Point mutations in a minibinder against a 2Fe-2S ferredoxin

The target is a 2Fe-2S ferredoxin from Oscillatoriophycideae.

Target sequence: MDKQRRSVMICQHSACKIEGAAKVFLAFHLANLPPDVVIMSTGCQGQCSSGPTVRILPEETWYCRVKPQDVTLIVEQHLRGGQPVKEKLHPRIHLYG

Starting binder sequence: SPRRAVKAILRIMKREARKNGKEEVFDEFMEQFQLVLDDVEDEPELVARVVKKYFRKNGIEFDEDEVEAALNA

All structures here were modeled, so every effect on binding is a prediction and not a measurement.

The first candidate changed binder Leu35, in helix 2, to Asn, and was predicted to bind about as well as its parent, the best design up to that point. Leucine had rested against target Ser41 and made a backbone hydrogen bond to target Lys17. Asparagine kept that bond and added another to Lys17, but gave up Ser41, while several neighboring contacts shifted. The polar gain may have offset the lost packing. The starting design remained the parent.

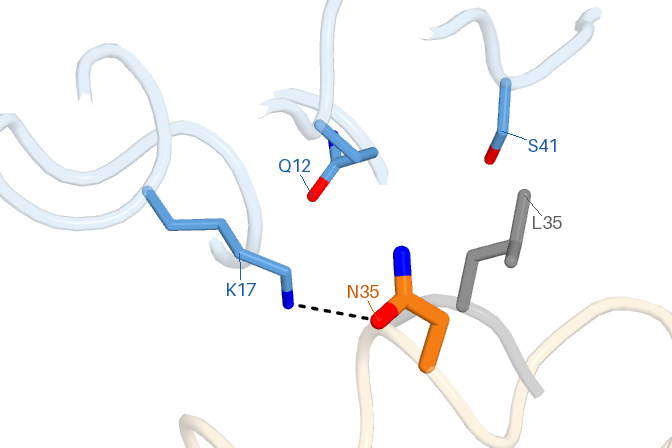
Binder Leu35 to Asn near target Gln12, Lys17 and Ser41, with the old side chain in gray, the new one in orange and target residues in blue. Each close-up shows one of several predicted models, with close polar atoms joined by dashes; the text counts only contacts that most of the models share.

Relative to the parent, Val36 to Met, also in helix 2, was expected to bind worse. Both side chains touched target Gln12, Ala22 and Phe25, so the extra length found no new partner. The contacts gave no clear cause, though a compact valine may simply have fit this space better than a long, flexible methionine. Val36 stayed.

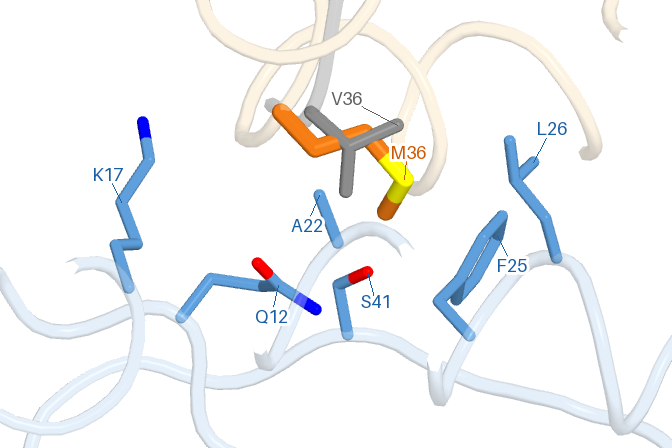
Binder Val36 to Met, with target residues including Gln12, Ala22 and Phe25.

Next came Val40 to Ala, and predicted binding deteriorated. From helix 2, valine had sat against target Leu26, which alanine only grazed. Removing two methyl groups likely left that hydrophobic side chain less well covered, and a new salt bridge between binder Asp42 and target Lys23 did not make up for it. The mutation was dropped.

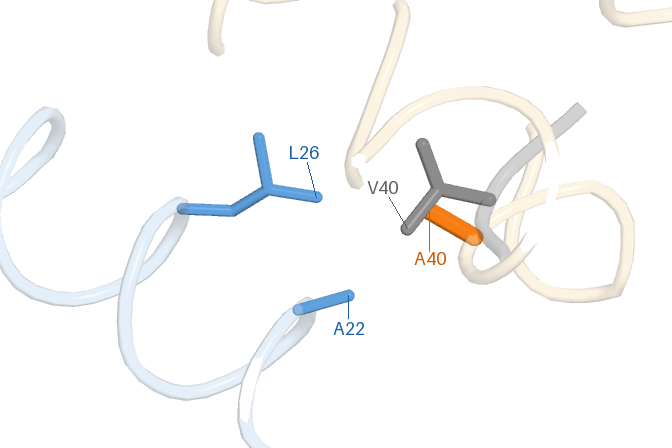
Binder Val40 to Ala beside target Ala22 and Leu26.

Against the parent, the Phe29 to Ala candidate lost on computed affinity. This helix 2 ring had leaned on target His29, whereas alanine made no lasting contact. Binder Val50 also lost His29, binder Leu46 lost target Lys23, and binder Gln32 lost its backbone hydrogen bond to target Ser41. The ring may therefore have supported its neighbors too, and it was retained.

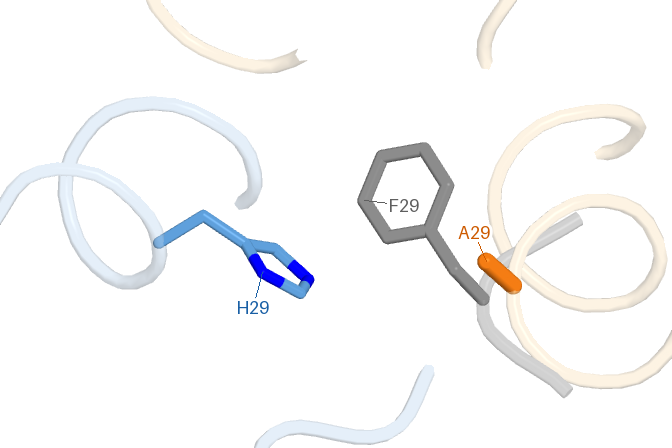
Binder Phe29 to Ala opposite target His29.

The Phe33 to Glu candidate was predicted to bind far worse than the parent. Phenylalanine had reached from helix 2 to target Phe25 and Leu26. With glutamate, the model could not place the binder reliably, so no new contacts could be assigned. Burying a charge against hydrophobic residues is costly, which plausibly contributed. The parent was unchanged.

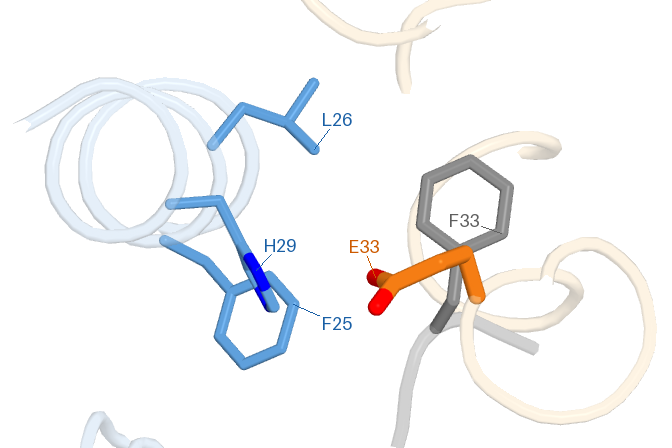
Binder Phe33 to Glu, with target Phe25, Leu26 and His29.

Phe33 to Ile was also expected to bind worse than the parent, though by less. Isoleucine lost target Phe25 and only brushed Leu26, and binder Phe29 and Gln32 lost some packing as well. Together with the glutamate result, this suggested that the site needed the reach and broad face of a ring as well as a hydrophobic side chain. Phe33 stayed.

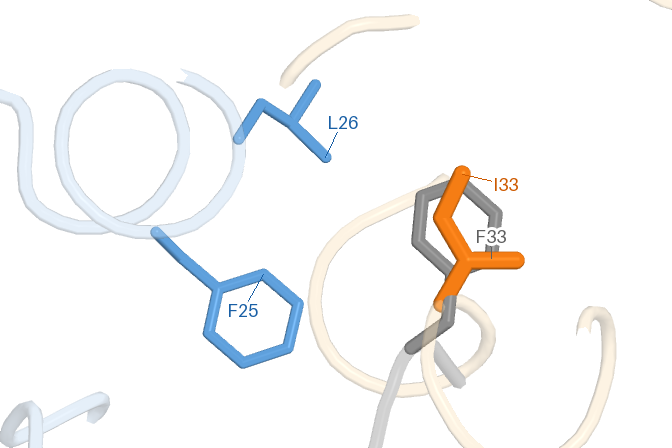
Binder Phe33 to Ile next to target Phe25 and Leu26.

With Leu35 to Met, modeled binding improved over the parent. Methionine preserved the Ser41 contact and the backbone hydrogen bond to Lys17, and extended to target Gln12 and Thr42. Its longer, unbranched chain apparently covered surface that neither leucine nor asparagine had reached. Binder Asp39 stopped packing against Lys17 but kept its salt bridge there. This candidate became the parent.

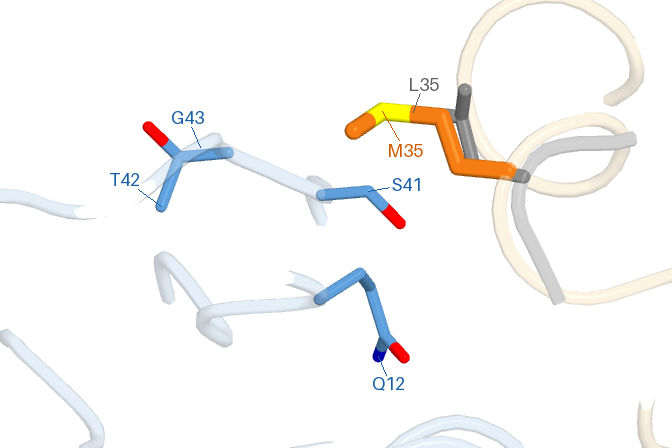
Binder Leu35 to Met among target Gln12, Ser41, Thr42 and Gly43.

Lys57 to Arg, in helix 3, beat that parent on predicted affinity. Lysine had hydrogen bonded to the backbone of target Val37. Arginine kept that bond, added one to the backbone of Pro34 and lay against Leu33, both in a target loop. Its guanidinium group can donate hydrogen bonds in several directions, which likely suited these exposed backbone carbonyls. Arg57 was carried forward with Met35.

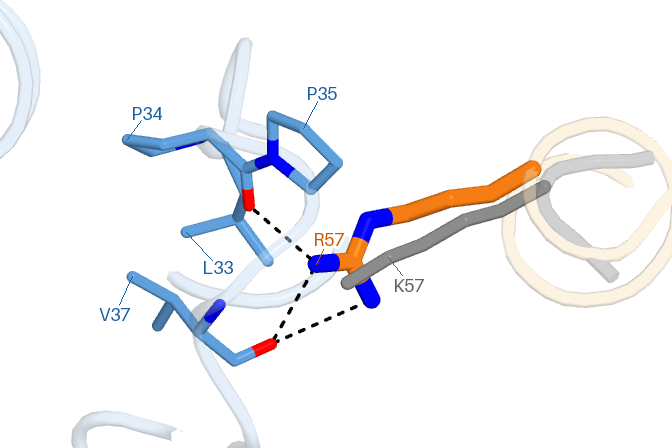
Binder Lys57 to Arg alongside target Leu33, Pro34, Pro35 and Val37.

The Asp39 to Glu candidate was computed to bind worse than the parent. Aspartate, in helix 2, had formed a salt bridge with target Lys17 and touched Ala22. Glutamate kept only Ala22, and binder Asp38 took over the salt bridge. The charge was the same, so the extra methylene presumably put the carboxylate in a poorer position. Asp39 was kept.

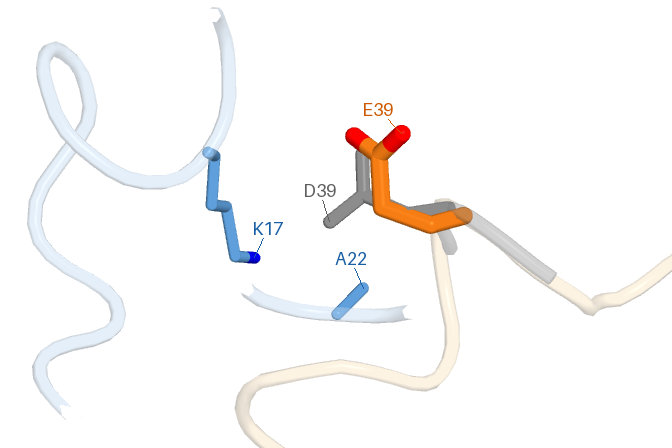
Binder Asp39 to Glu near target Lys17 and Ala22.

Relative to the parent, Gln32 to Asn was predicted to bind better. Both amides, on helix 2, nestled against target Phe25 and Met40 and made hydrogen bonds with Ser41, involving the backbone on each side. The only new contact was elsewhere, a salt bridge from binder Glu28 to target Arg5. The shorter side chain may have let the helix settle more favorably against this strand, but the local contacts did not explain the gain. Asn32 joined Met35 and Arg57 in the parent.

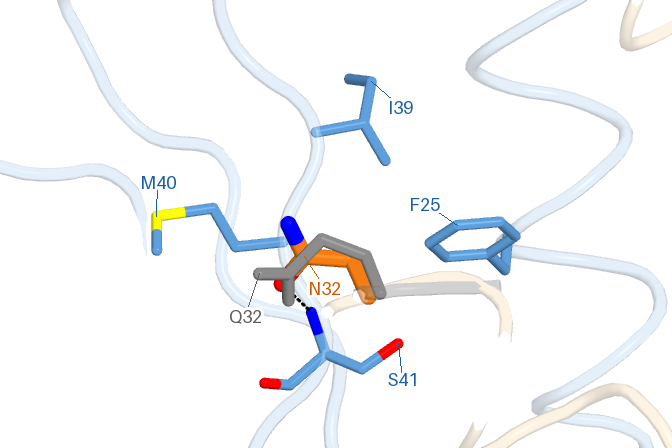
Binder Gln32 to Asn, with target Phe25, Ile39, Met40 and Ser41.

For binder Lys22 to Ala, predicted binding held steady. Neither residue at this helix 2 position engaged the target, which likely explained why removing a positive charge mattered so little. The parent stood.

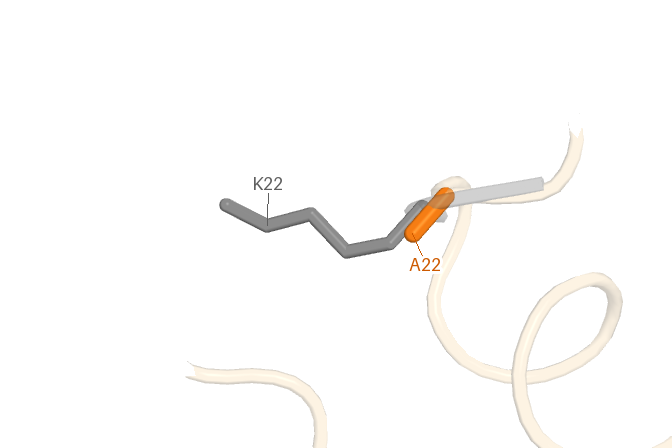
Binder Lys22 to Ala, with no target residue close enough to draw.

The Lys14 to Arg candidate roughly tied the parent on computed affinity. The same swap had helped at position 57, but here in helix 1 neither side chain had a steady partner on the target. It was not adopted.

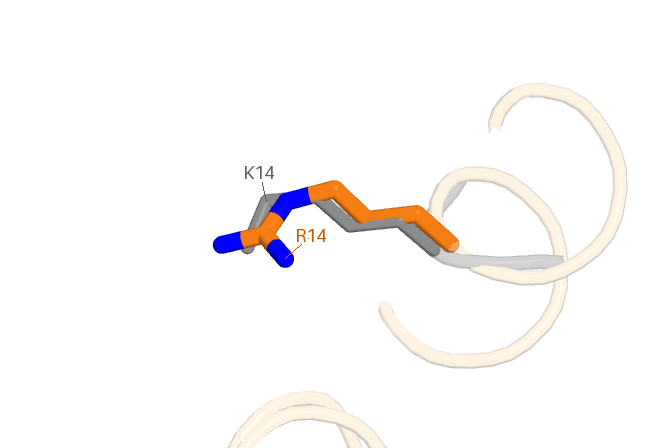
Binder Lys14 to Arg, with no target residue nearby to show.

By the prediction, Lys52 to Met bound much like the parent. Although helix 3 was part of the interface, neither lysine nor methionine at this position held a contact, so the added hydrophobicity apparently had nothing to cover. Lys52 remained.

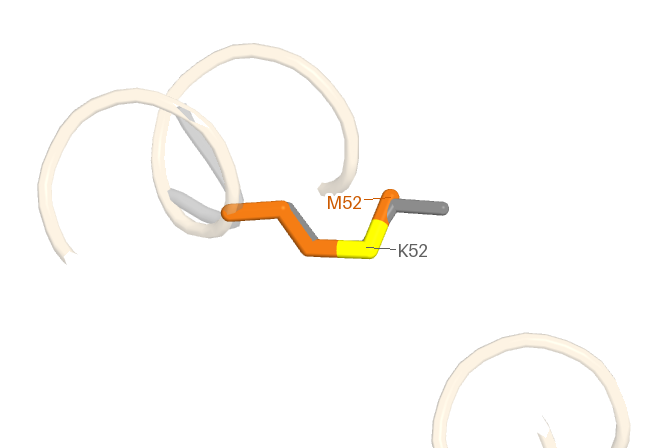
Binder Lys52 to Met, with no target residue in drawing range.

Lys19 to Arg was expected to bind about the same as the parent. This helix 1 mutation conserved the charge and made no consistent target contact before or after. It was left out.

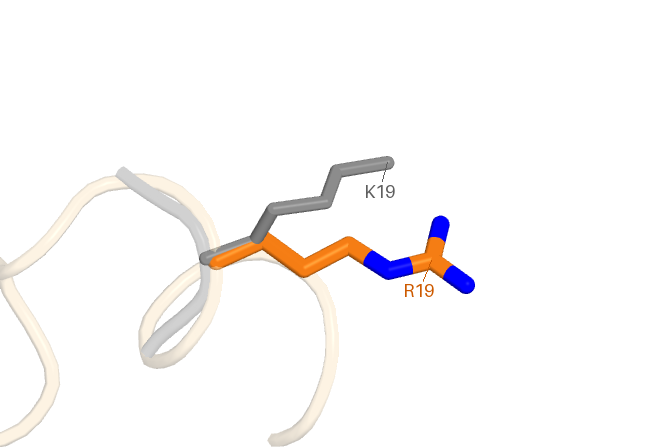
Binder Lys19 to Arg, with no target residue near enough to include.

With Val50 to Tyr, in helix 3, predicted binding deteriorated sharply. Valine had fit against target Leu26, His29 and Leu30. Tyrosine kept the first two and reached Phe25 but lost Leu30, while binder Phe33 lost Phe25 and binder Leu46 lost target Lys23. The large ring seemed to crowd an already filled patch and displace Phe33 from its partner. Val50 stayed.

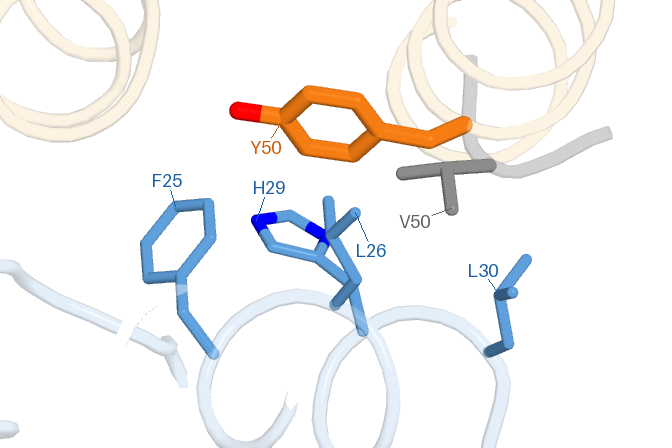
Binder Val50 to Tyr facing target Phe25, Leu26, His29 and Leu30.

Against the parent, Leu71 to Val was about even on modeled affinity. This helix 4 position had no stable contact with the target in either form, so shortening it left the interface essentially alone. The parent was retained.

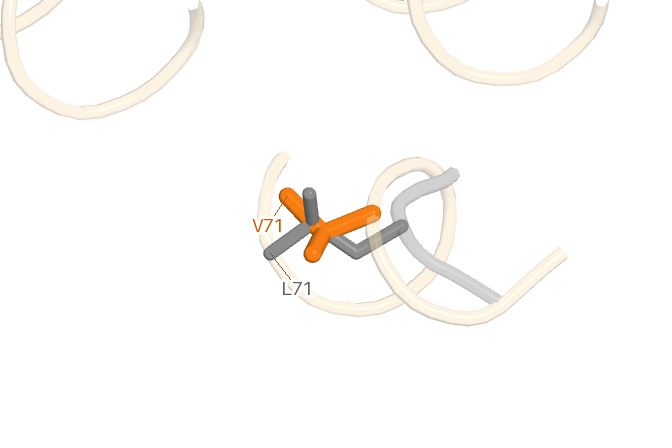
Binder Leu71 to Val, with no target residue close enough to show.

The Asp38 to Pro candidate was predicted to bind about as well as the parent. Neither residue made a persistent target contact. Proline often disrupts helices, but any strain at this spot in helix 2 did not show in the outcome. It was not carried forward.

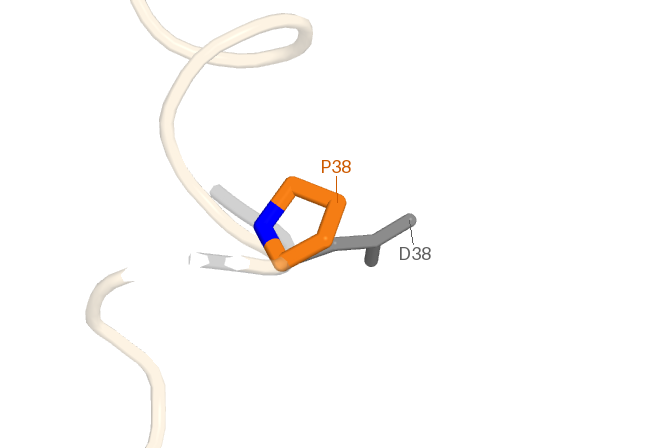
Binder Asp38 to Pro, with no target residue near enough to draw.

Relative to the parent, Met35 to Phe was expected to bind about the same. The ring kept target Gln12, Ser41 and the backbone hydrogen bond to Lys17, but lost Thr42. This suggested that reaching Gln12, which methionine and phenylalanine did and leucine and asparagine did not, mattered more than touching Thr42. Met35 was kept.

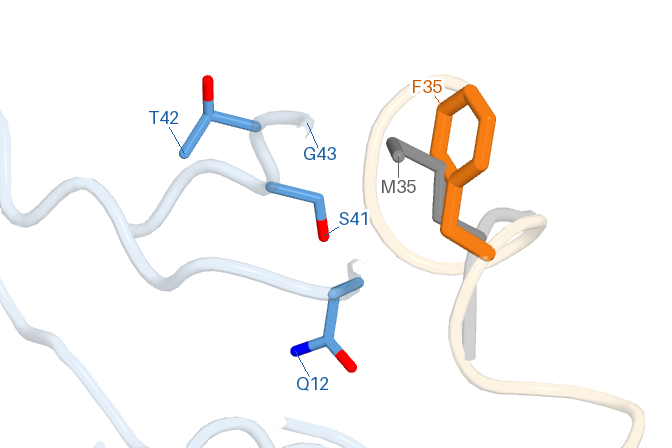
Binder Met35 to Phe among target Gln12, Ser41, Thr42 and Gly43.

The best design overall combined Leu35 to Met, Lys57 to Arg and Gln32 to Asn. It was predicted to bind far better than the starting design, with a confidently modeled interface.

Final binder sequence: SPRRAVKAILRIMKREARKNGKEEVFDEFMENFQMVLDDVEDEPELVARVVKKYFRRNGIEFDEDEVEAALNA

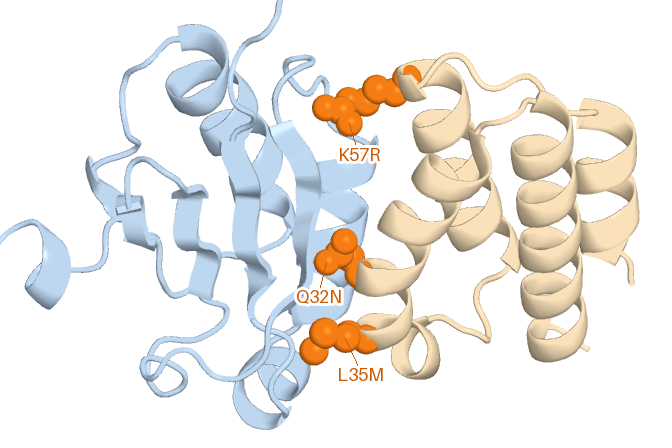
The final complex, with the target in pale blue, the binder in pale orange and the side chains that differ from the start as orange spheres.

Taken together, the predictions favored a close hydrophobic fit from binder helices 2 and 3 over the target helix bearing Ala22, Phe25, Leu26, His29 and Leu30. That meant aromatic rings at binder positions 29 and 33 and compact valines at 36, 40 and 50. Binder Leu46, Arg49, Lys53 and Tyr54 also contacted this helix in the final model, but were never varied.

Around that patch, the predictions favored a short amide at binder position 32 for target Ser41, methionine or phenylalanine at 35 to reach target Gln12, aspartate at 39 for target Lys17, and arginine at 57 for the backbone of target Pro34 and Val37. Binder Glu28 and Glu43, both untested, supplied salt bridges to target Arg5 and Lys23.

The changes to avoid, on these predictions, were above all a negative charge at binder position 33 and a bulky ring at 50, followed by shrinking 29, 33 or 40 and lengthening 36 or 39. Mutations at positions with no steady target contact made little predicted difference.